User: The target is a hemerythrin domain-containing protein from Actinomadura.

Target sequence: MPQLDFPGANPQGVELAQRLFVIHDQMRRDMDEFRRLVTAVVDGIGGDAAARGRLQGAMDAFRQRDWQRILPRYCAQFCSFVHGHHTVEDASMFPVLQKRNPDLAPRIKQLVEEHGRLVEHLDQLQQMIRLLPGDPSLGPKMLAKVGEVAELLSAHLEYEETHLTPTLVRLTYADIA

Starting binder: DELRFFRGLDKMTLKDYLDVLSRYFEMIRRRRDEDDDDDEYGGFDFEEYLDFMEEYLERKKRR

The two are predicted to dock like this:
Amino acid sequence: MPQLDFPGANPQGVELAQRLFVIHDQMRRDMDEFRRLVTAVVDGIGGDAAARGRLQGAMDAFRQRDWQRILPRYCAQFCSFVHGHHTVEDASMFPVLQKRNPDLAPRIKQLVEEHGRLVEHLDQLQQMIRLLPGDPSLGPKMLAKVGEVAELLSAHLEYEETHLTPTLVRLTYADIA
Amino acid sequence: DELRFFRGLDKMTLKDYLDVLSRYFEMIRRRRDEDDDDDEYGGFDFEEYLDFMEEYLERKKRR
Repeated sequence: MPQLDFPGANPQGVELAQRLFVIHDQMRRDMDEFRRLVTAVVDGIGGDAAARGRLQGAMDAFRQRDWQRILPRYCAQFCSFVHGHHTVEDASMFPVLQKRNPDLAPRIKQLVEEHGRLVEHLDQLQQMIRLLPGDPSLGPKMLAKVGEVAELLSAHLEYEETHLTPTLVRLTYADIA
Repeated sequence: DELRFFRGLDKMTLKDYLDVLSRYFEMIRRRRDEDDDDDEYGGFDFEEYLDFMEEYLERKKRR
């Protein structure tokens, strides 16, 4: 749980930060599940029975030969979540934070650029998932790409929480009206 | 569906967005905790979220 007792914190701002953290925690969980599903699919195509056994819990939801239906749907849902959340951040939360604390401008610029990179990586992954039934050799490439997305997203969320929270907890509802 | 999403954003404050999305996630987590199949995937569903958001906006409008 990120610390919230920064100078100038108030109950409204603390509540806003806590709600953002709920959203980010869910995004971390969904990323972890997505990575596990991609790994299970790629290992299953490669015939690695030991890897399928290690992922048995996730495989129950996947159901043996349903991956061609389940994986694209999961990817589309995760991408919609990530894109929707970042759209609100870019259009609403980041401008409010920057107005309240102009020193955040370089950090916000970096975060917006990272949103763009995440979208590009996710689009590429979606394309690989769609092509996978006709080209199983994409498996190693898909594993590498989902790892890159997971690493970038993890670092992105940590950076955002570390550097925006001190300002976020100072906001009031009037600041976001 | 992007159209529905963007029209919803025009009607919500940032506080409304954070509240709606976090409550949506609390609901799906509660649903997963009550499911007999612990391994069944039940994560974010964009259409379900949009319906949840629109219902929230309808209730807010009546206040």

Advisor: All structures and binding effects here are computed from a model of the interface, not measured.

User: The first round is L14A, in the binder's second helix, where the leucine rests against target M93 and I176. Is that positive, negative or null for predicted affinity?

Advisor: Strongly positive, by prediction, so it becomes the running best. A14 keeps I176 and gives up M93. In the binder's first helix, F5 and F6 move from target G84 and T87 toward S80. The smaller side chain probably lets the binder seat differently.

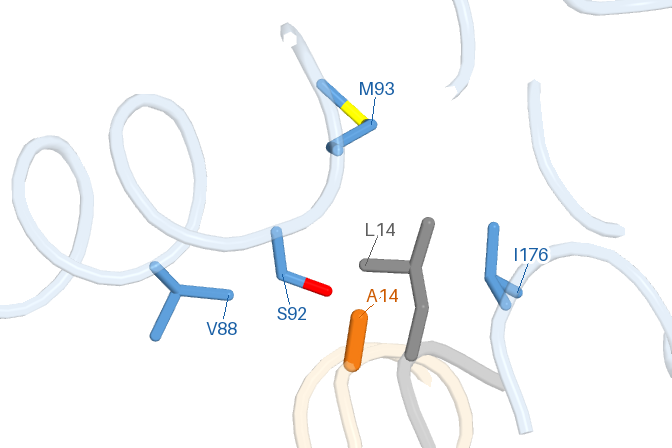
L14A near target V88, S92, M93 and I176, with the old side chain gray, the new one orange and target residues blue. Each close-up shows one of several predicted models, with close polar atoms joined by dashes; the description keeps to bonds found in a majority of the models.

User: What does E2K/S22L/Y41Q/F44M do to computed affinity? Binder E2 grazes target A76 and S80, S22 meets R19 and V22, Y41 meets E33 and Y74, and F44 touches F81 while its backbone hydrogen-bonds to Q77.

Advisor: It sharply reduces predicted affinity, and no reliable pose emerges. Losing the loop's aromatic rings or crowding position 22 could be responsible, but the replacements can't be separated.

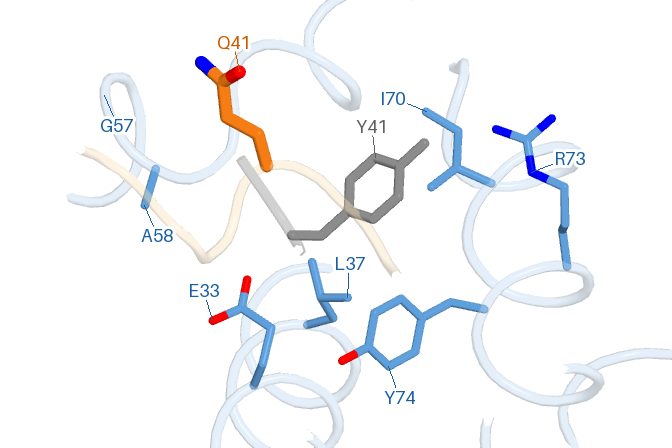
Y41Q laid onto the earlier pose, near target E33, L37 and Y74.

User: Is T13Y/A14L/F25Y/G43A predicted to bind weaker or stronger than the running best? Binder T13 touches target A177, A14 touches I176, F25 lies against I23, Q26 and F81, and G43 skims D30 and Y74.

Advisor: Much weaker, the model suggests, and it cannot place the binder with confidence. Restoring the leucine at 14 plausibly contributes, given the first round, though every replacement here adds bulk.

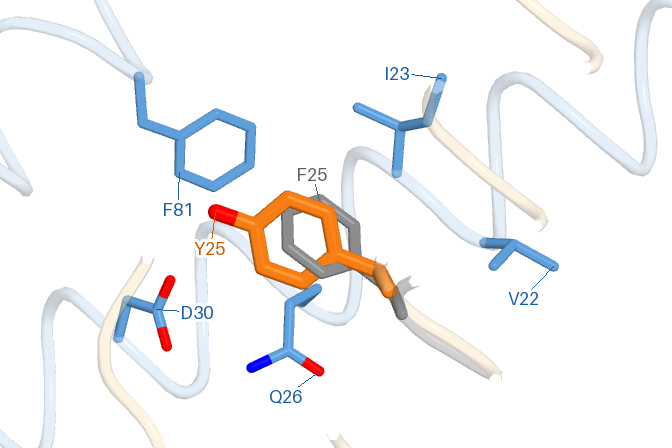
F25Y near target I23, Q26, D30 and F81.

User: Would K15Y/D19V/E26L/F44Y be preferred? Binder K15 touches target Y173 and I176, D19 sits near the like-charged E15, and E26 forms a salt bridge with R19. F44 still meets Q77 and F81.

Advisor: Yes, it is predicted to bind better and becomes the running best. Y15 adds target L16 and retains a backbone hydrogen bond with I176. V19 leans on R19, L26 on V22, and Y44 on D30, while binder S22 gains a hydrogen bond to R19. More nonpolar contact and less repulsion may outweigh the lost salt bridge, though no replacement earns individual credit.

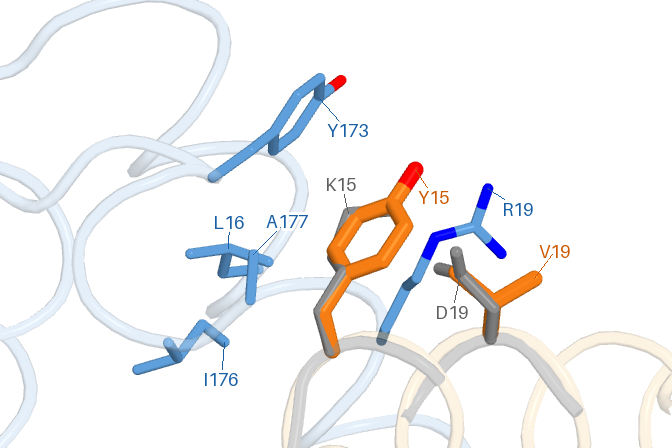
K15Y and D19V near target L16, R19, Y173 and I176.

User: Would E2R/F5H be expected to compromise the binder's hold? In the first helix, E2 only brushes target A76 and S80, while F5 covers S80, F81 and G84.

Advisor: Unlikely; the predicted hold stays about the same, so the running best stands. R2 hydrogen-bonds to target H83, and H5 to S80. These polar contacts may simply offset the lost phenylalanine packing.

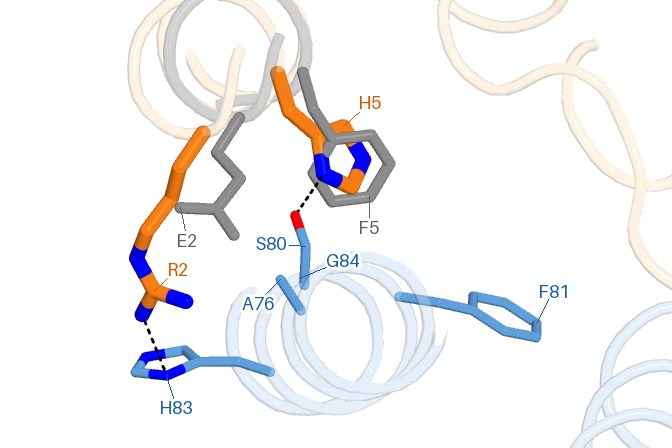
F5H and E2R near target S80, F81, H83 and G84.

User: How would you rate F5W/A14S/Y17L/F25L? Binder F5 and F25 both touch target F81, A14 meets I176, and Y17 lies against I23, H85 and V88, hydrogen-bonding to H85.

Advisor: Strongly negative in the prediction, with a different pose. W5 and S14 have no lasting contact, L17 just reaches target F81, and L25 skims G84 and V88. Removing the rings at 17 and 25 may leave the second helix without its anchors.

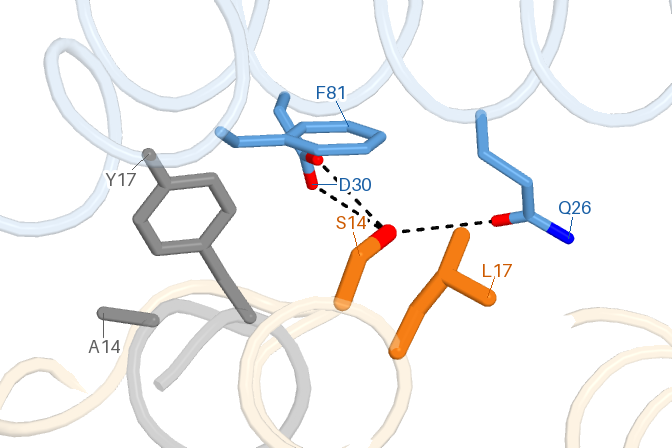
Y17L and A14S, with the old binder laid onto the new pose, near target Q26, D30 and F81.

User: What happens to modelled affinity with E2S/F6Y/L9H/Y41F? Binder E2 is marginal, F6 touches target S80 and H83, L9 touches G84, and Y41 now meets L37 and A58.

Advisor: Predicted affinity falls. S2 and H9 make no stable contact, Y6 shifts to target H83 and G84, and F41 keeps only L37. Thinner nonpolar contact along the first helix is one possible cause.

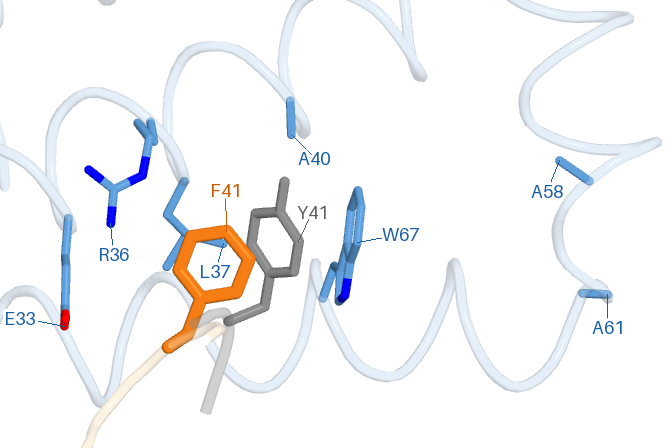
Y41F near target E33, R36, L37 and A58.

User: Is the predicted binding of E2W/A14Y/Y15K/F25Y weaker or stronger? Binder E2 hardly engages, A14 meets target I176, Y15 covers L16, Y173 and I176, and F25 covers I23, Q26 and F81.

Advisor: Much weaker, as modelled, and the pose shifts. W2 reaches target S80, H83 and G84, and Y14 reaches V88 and M93. K15 loses I176, while Y25 hydrogen-bonds to D30 but loses I23. Binder F6 and L9 return to target T87 and V88, their partners in the starting design, suggesting that bulk at 14 undoes the improved seating.

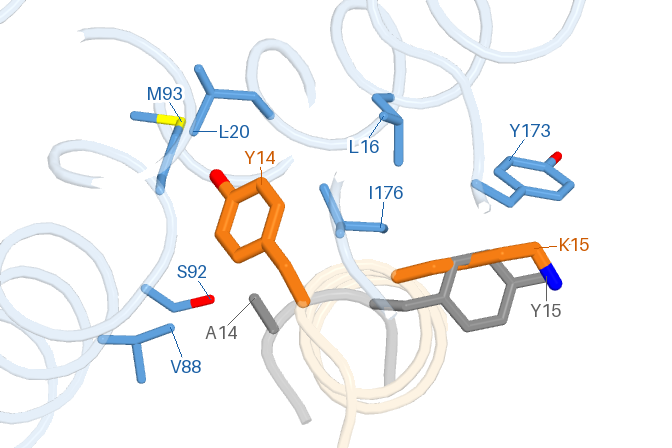
Y15K and A14Y near target L16, V88, M93, Y173 and I176.

User: Would E2V/F5I/R23T/F25I be preferred? Binder E2 is peripheral, F5 and F25 share target F81, and R23 sits close to the like-charged R19.

Advisor: No, the running best is predicted to bind far better. V2 and I5 make no lasting contact, and T23 scarcely reaches target R19. I25 touches V22, I23 and Q26 but misses F81. Short, branched side chains may lack the reach of the phenylalanines.

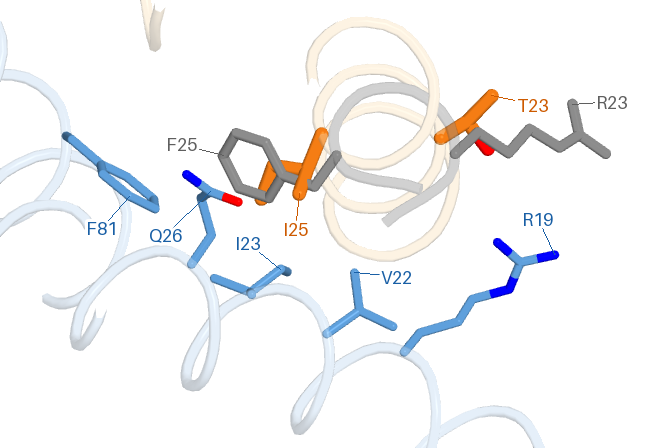
F25I and R23T near target R19, I23, Q26 and F81.

User: Would Y17N/R29L/G42A/F46Y loosen the modelled hold? Binder Y17 hydrogen-bonds to target H85. Binder R29 hydrogen-bonds to target Q26 and the V22 backbone, while lying against the target's own R29. G42 has no regular partner, and F46 touches Q77.

Advisor: Yes, the predicted hold weakens greatly, leaving no trustworthy pose. Asparagine lacks tyrosine's reach, and leucine lacks arginine's hydrogen-bonding side chain, so either loss might matter.

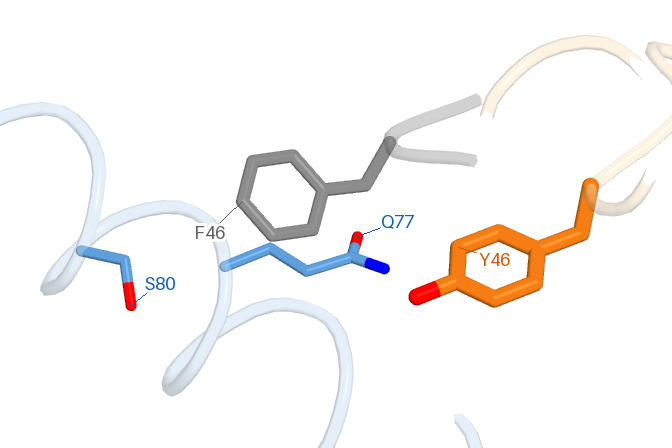
F46Y laid onto the earlier pose, near target Q77 and S80.

User: Is Y17F alone positive, negative or null? The binder's tyrosine touches target I23, H85 and V88, with that hydrogen bond to H85.

Advisor: Strongly negative, by prediction. F17 still meets target H85 and V88, but the hydrogen bond and the I23 contact disappear. Since only a hydroxyl is removed, that group probably secures the ring against H85. This also fits the rounds with leucine and asparagine here.

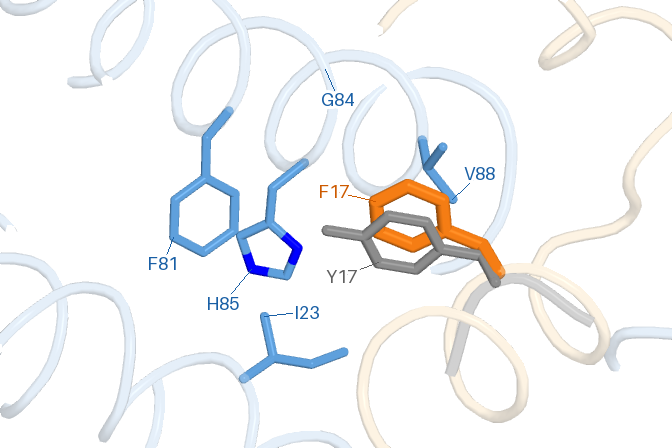
Y17F near target I23, F81, H85 and V88.

User: What does E40D/Y49L do? E40, in the binder's loop, grazes target E33, and Y49, in its third helix, has no persistent target contact.

Advisor: It raises predicted affinity and becomes the running best. Neither new residue holds a contact. Elsewhere, binder Y44 gains target Q26 and a hydrogen bond to D30, and F6 gains G84, while binder R29 loses its bond to Q26. The effect may be indirect, through the loop's shape; the contacts don't settle it.

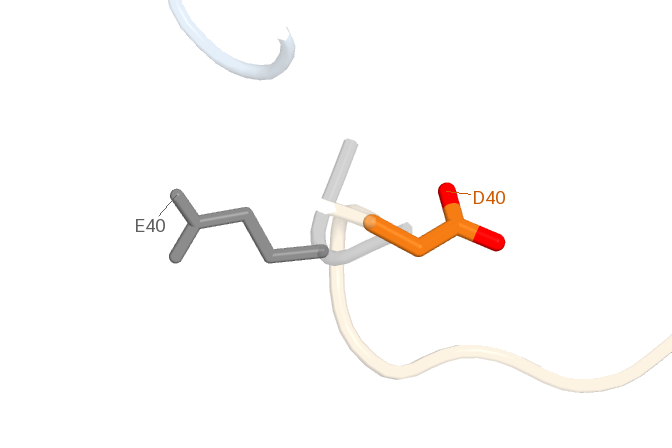
E40D, with the old binder laid onto the new pose and no target residue close enough to draw.

User: Is R23E predicted to bind weaker or stronger? Binder R23 still sits near target R19, positive beside positive.

Advisor: Probably neither; the predictions are roughly equal, and R23 stays. E23 does form a salt bridge with target R19. Perhaps the pairing is too exposed to water to add much.

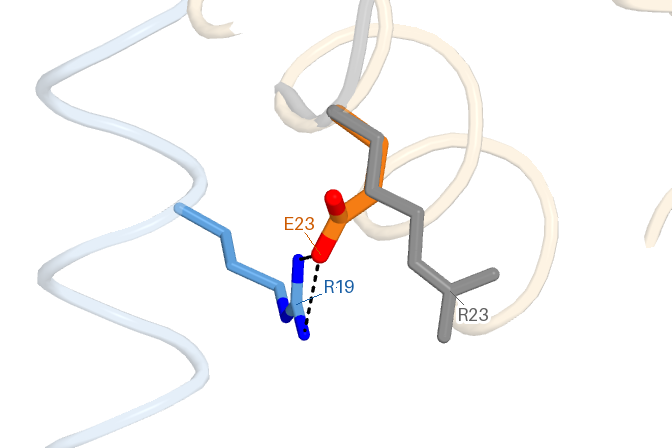
R23E beside target R19.

User: Would L9S/Y15M/L26D/Y41F be preferred? Binder L9 touches target G84, Y15 covers L16, Y173 and I176, L26 meets V22, and Y41 now meets E33.

Advisor: No, its predicted binding is far worse. M15 keeps the tyrosine's partners, and F41 adds target L37, M59 and Y74. However, S9 disengages, D26 only brushes V22, and binder R29 loses a salt bridge with target D25. Exchanging the leucines for small polar residues is a plausible cause.

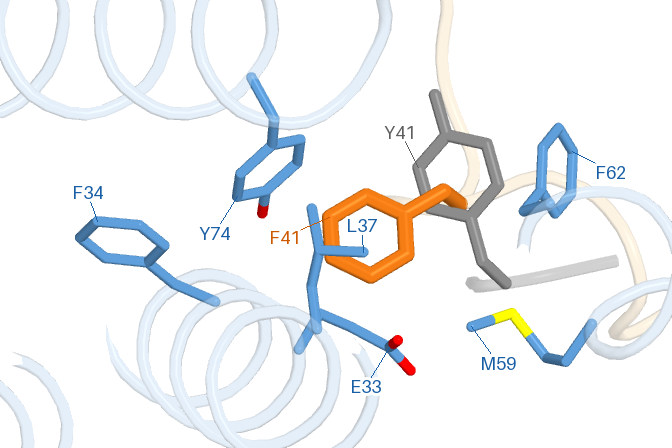
Y41F near target E33, L37, M59 and Y74.

User: Would L21I be expected to compromise the hold? This leucine, midway along the binder's second helix, rests on target I23.

Advisor: Unlikely; the modelled hold is about unchanged, and the leucine stays. I21 keeps target I23, which binder S22 now also touches, while F6 loses S80. Either nonpolar shape seems to fit.

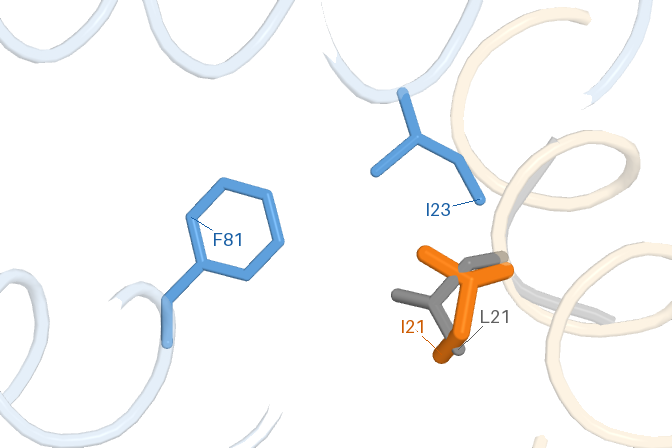
L21I near target I23 and F81.

User: How does L21I/D39P rate? Binder L21 meets target I23, and the loop's D39 has no steady partner.

Advisor: Null, by prediction, so neither is carried forward. I21 again touches target I23, and P39 stays uninvolved. Binder R29 loses its salt bridge with target D25 at no evident cost. The loop appears to tolerate proline here.

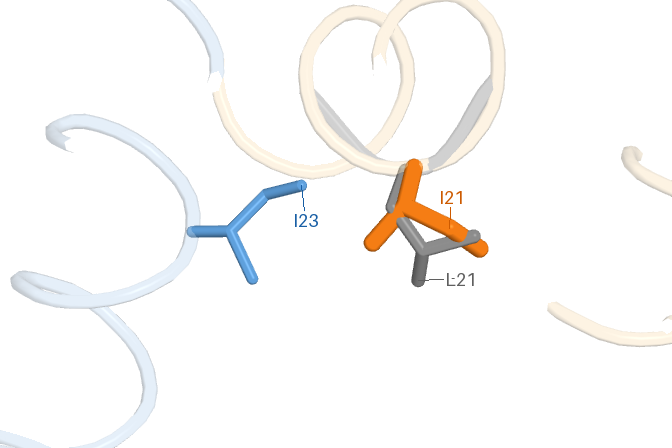
L21I beside target I23.

User: What does F5Y/Y15K/V19D/D40E do to computed affinity? Binder F5 touches target S80 and F81, Y15 covers L16, Y173 and I176, V19 leans on R19, and D40 has no lasting contact.

Advisor: It lowers predicted affinity, despite salt bridges from D19 to target R19 and from E40 to R36. Y5 moves to H83, and K15 loses L16 while bringing positive charge near R19. The new ion pairs apparently fail to repay the lost packing and added repulsion.

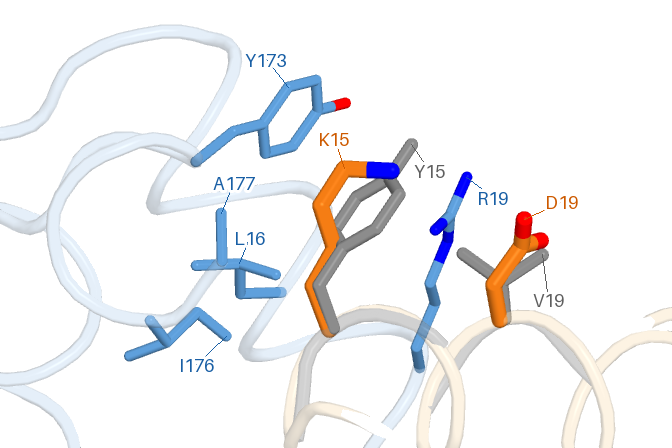
Y15K and V19D near target L16, R19, Y173 and I176.

User: Which design is best overall?

Advisor: The one carrying L14A/K15Y/D19V/E26L/E40D/F44Y/Y49L. It has a confidently modelled interface and is predicted to bind far better than the start.

Final binder: DELRFFRGLDKMTAYDYLVVLSRYFLMIRRRRDEDDDDDDYGGYDFEELLDFMEEYLERKKRR

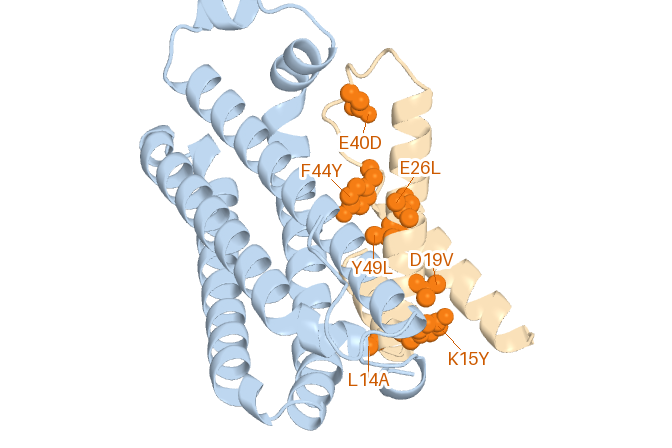
The final complex, with the target pale blue, the binder pale orange and side chains that differ from the start as orange spheres.

User: What does this target want from a binder?

Advisor: The predictions favor an interface carried mainly by the binder's second helix. The clearest preferences, each tested alone, are a small alanine at 14 beside target I176 and a tyrosine at 17 that hydrogen-bonds to target H85.

Evidence from combined replacements is less certain. It favors binder F25 against target I23, Q26 and F81, Y15 over L16, Y173 and I176, and nonpolar V19 and L26 against R19 and V22. Position 21 accepts leucine or isoleucine. In the binder's first helix, F5, F6 and L9 cover the target stretch from S80 to G84, although H5 is tolerated alongside R2. In the loop, Y44 offers a hydrogen bond to target D30.

The predictions argue against bulk at 14, losing the hydroxyl at 17 and, more tentatively, replacing F25 or making 9 and 26 polar. They also give little reason to trade packing for salt bridges, since even the one added by R23E alone brings no computed gain.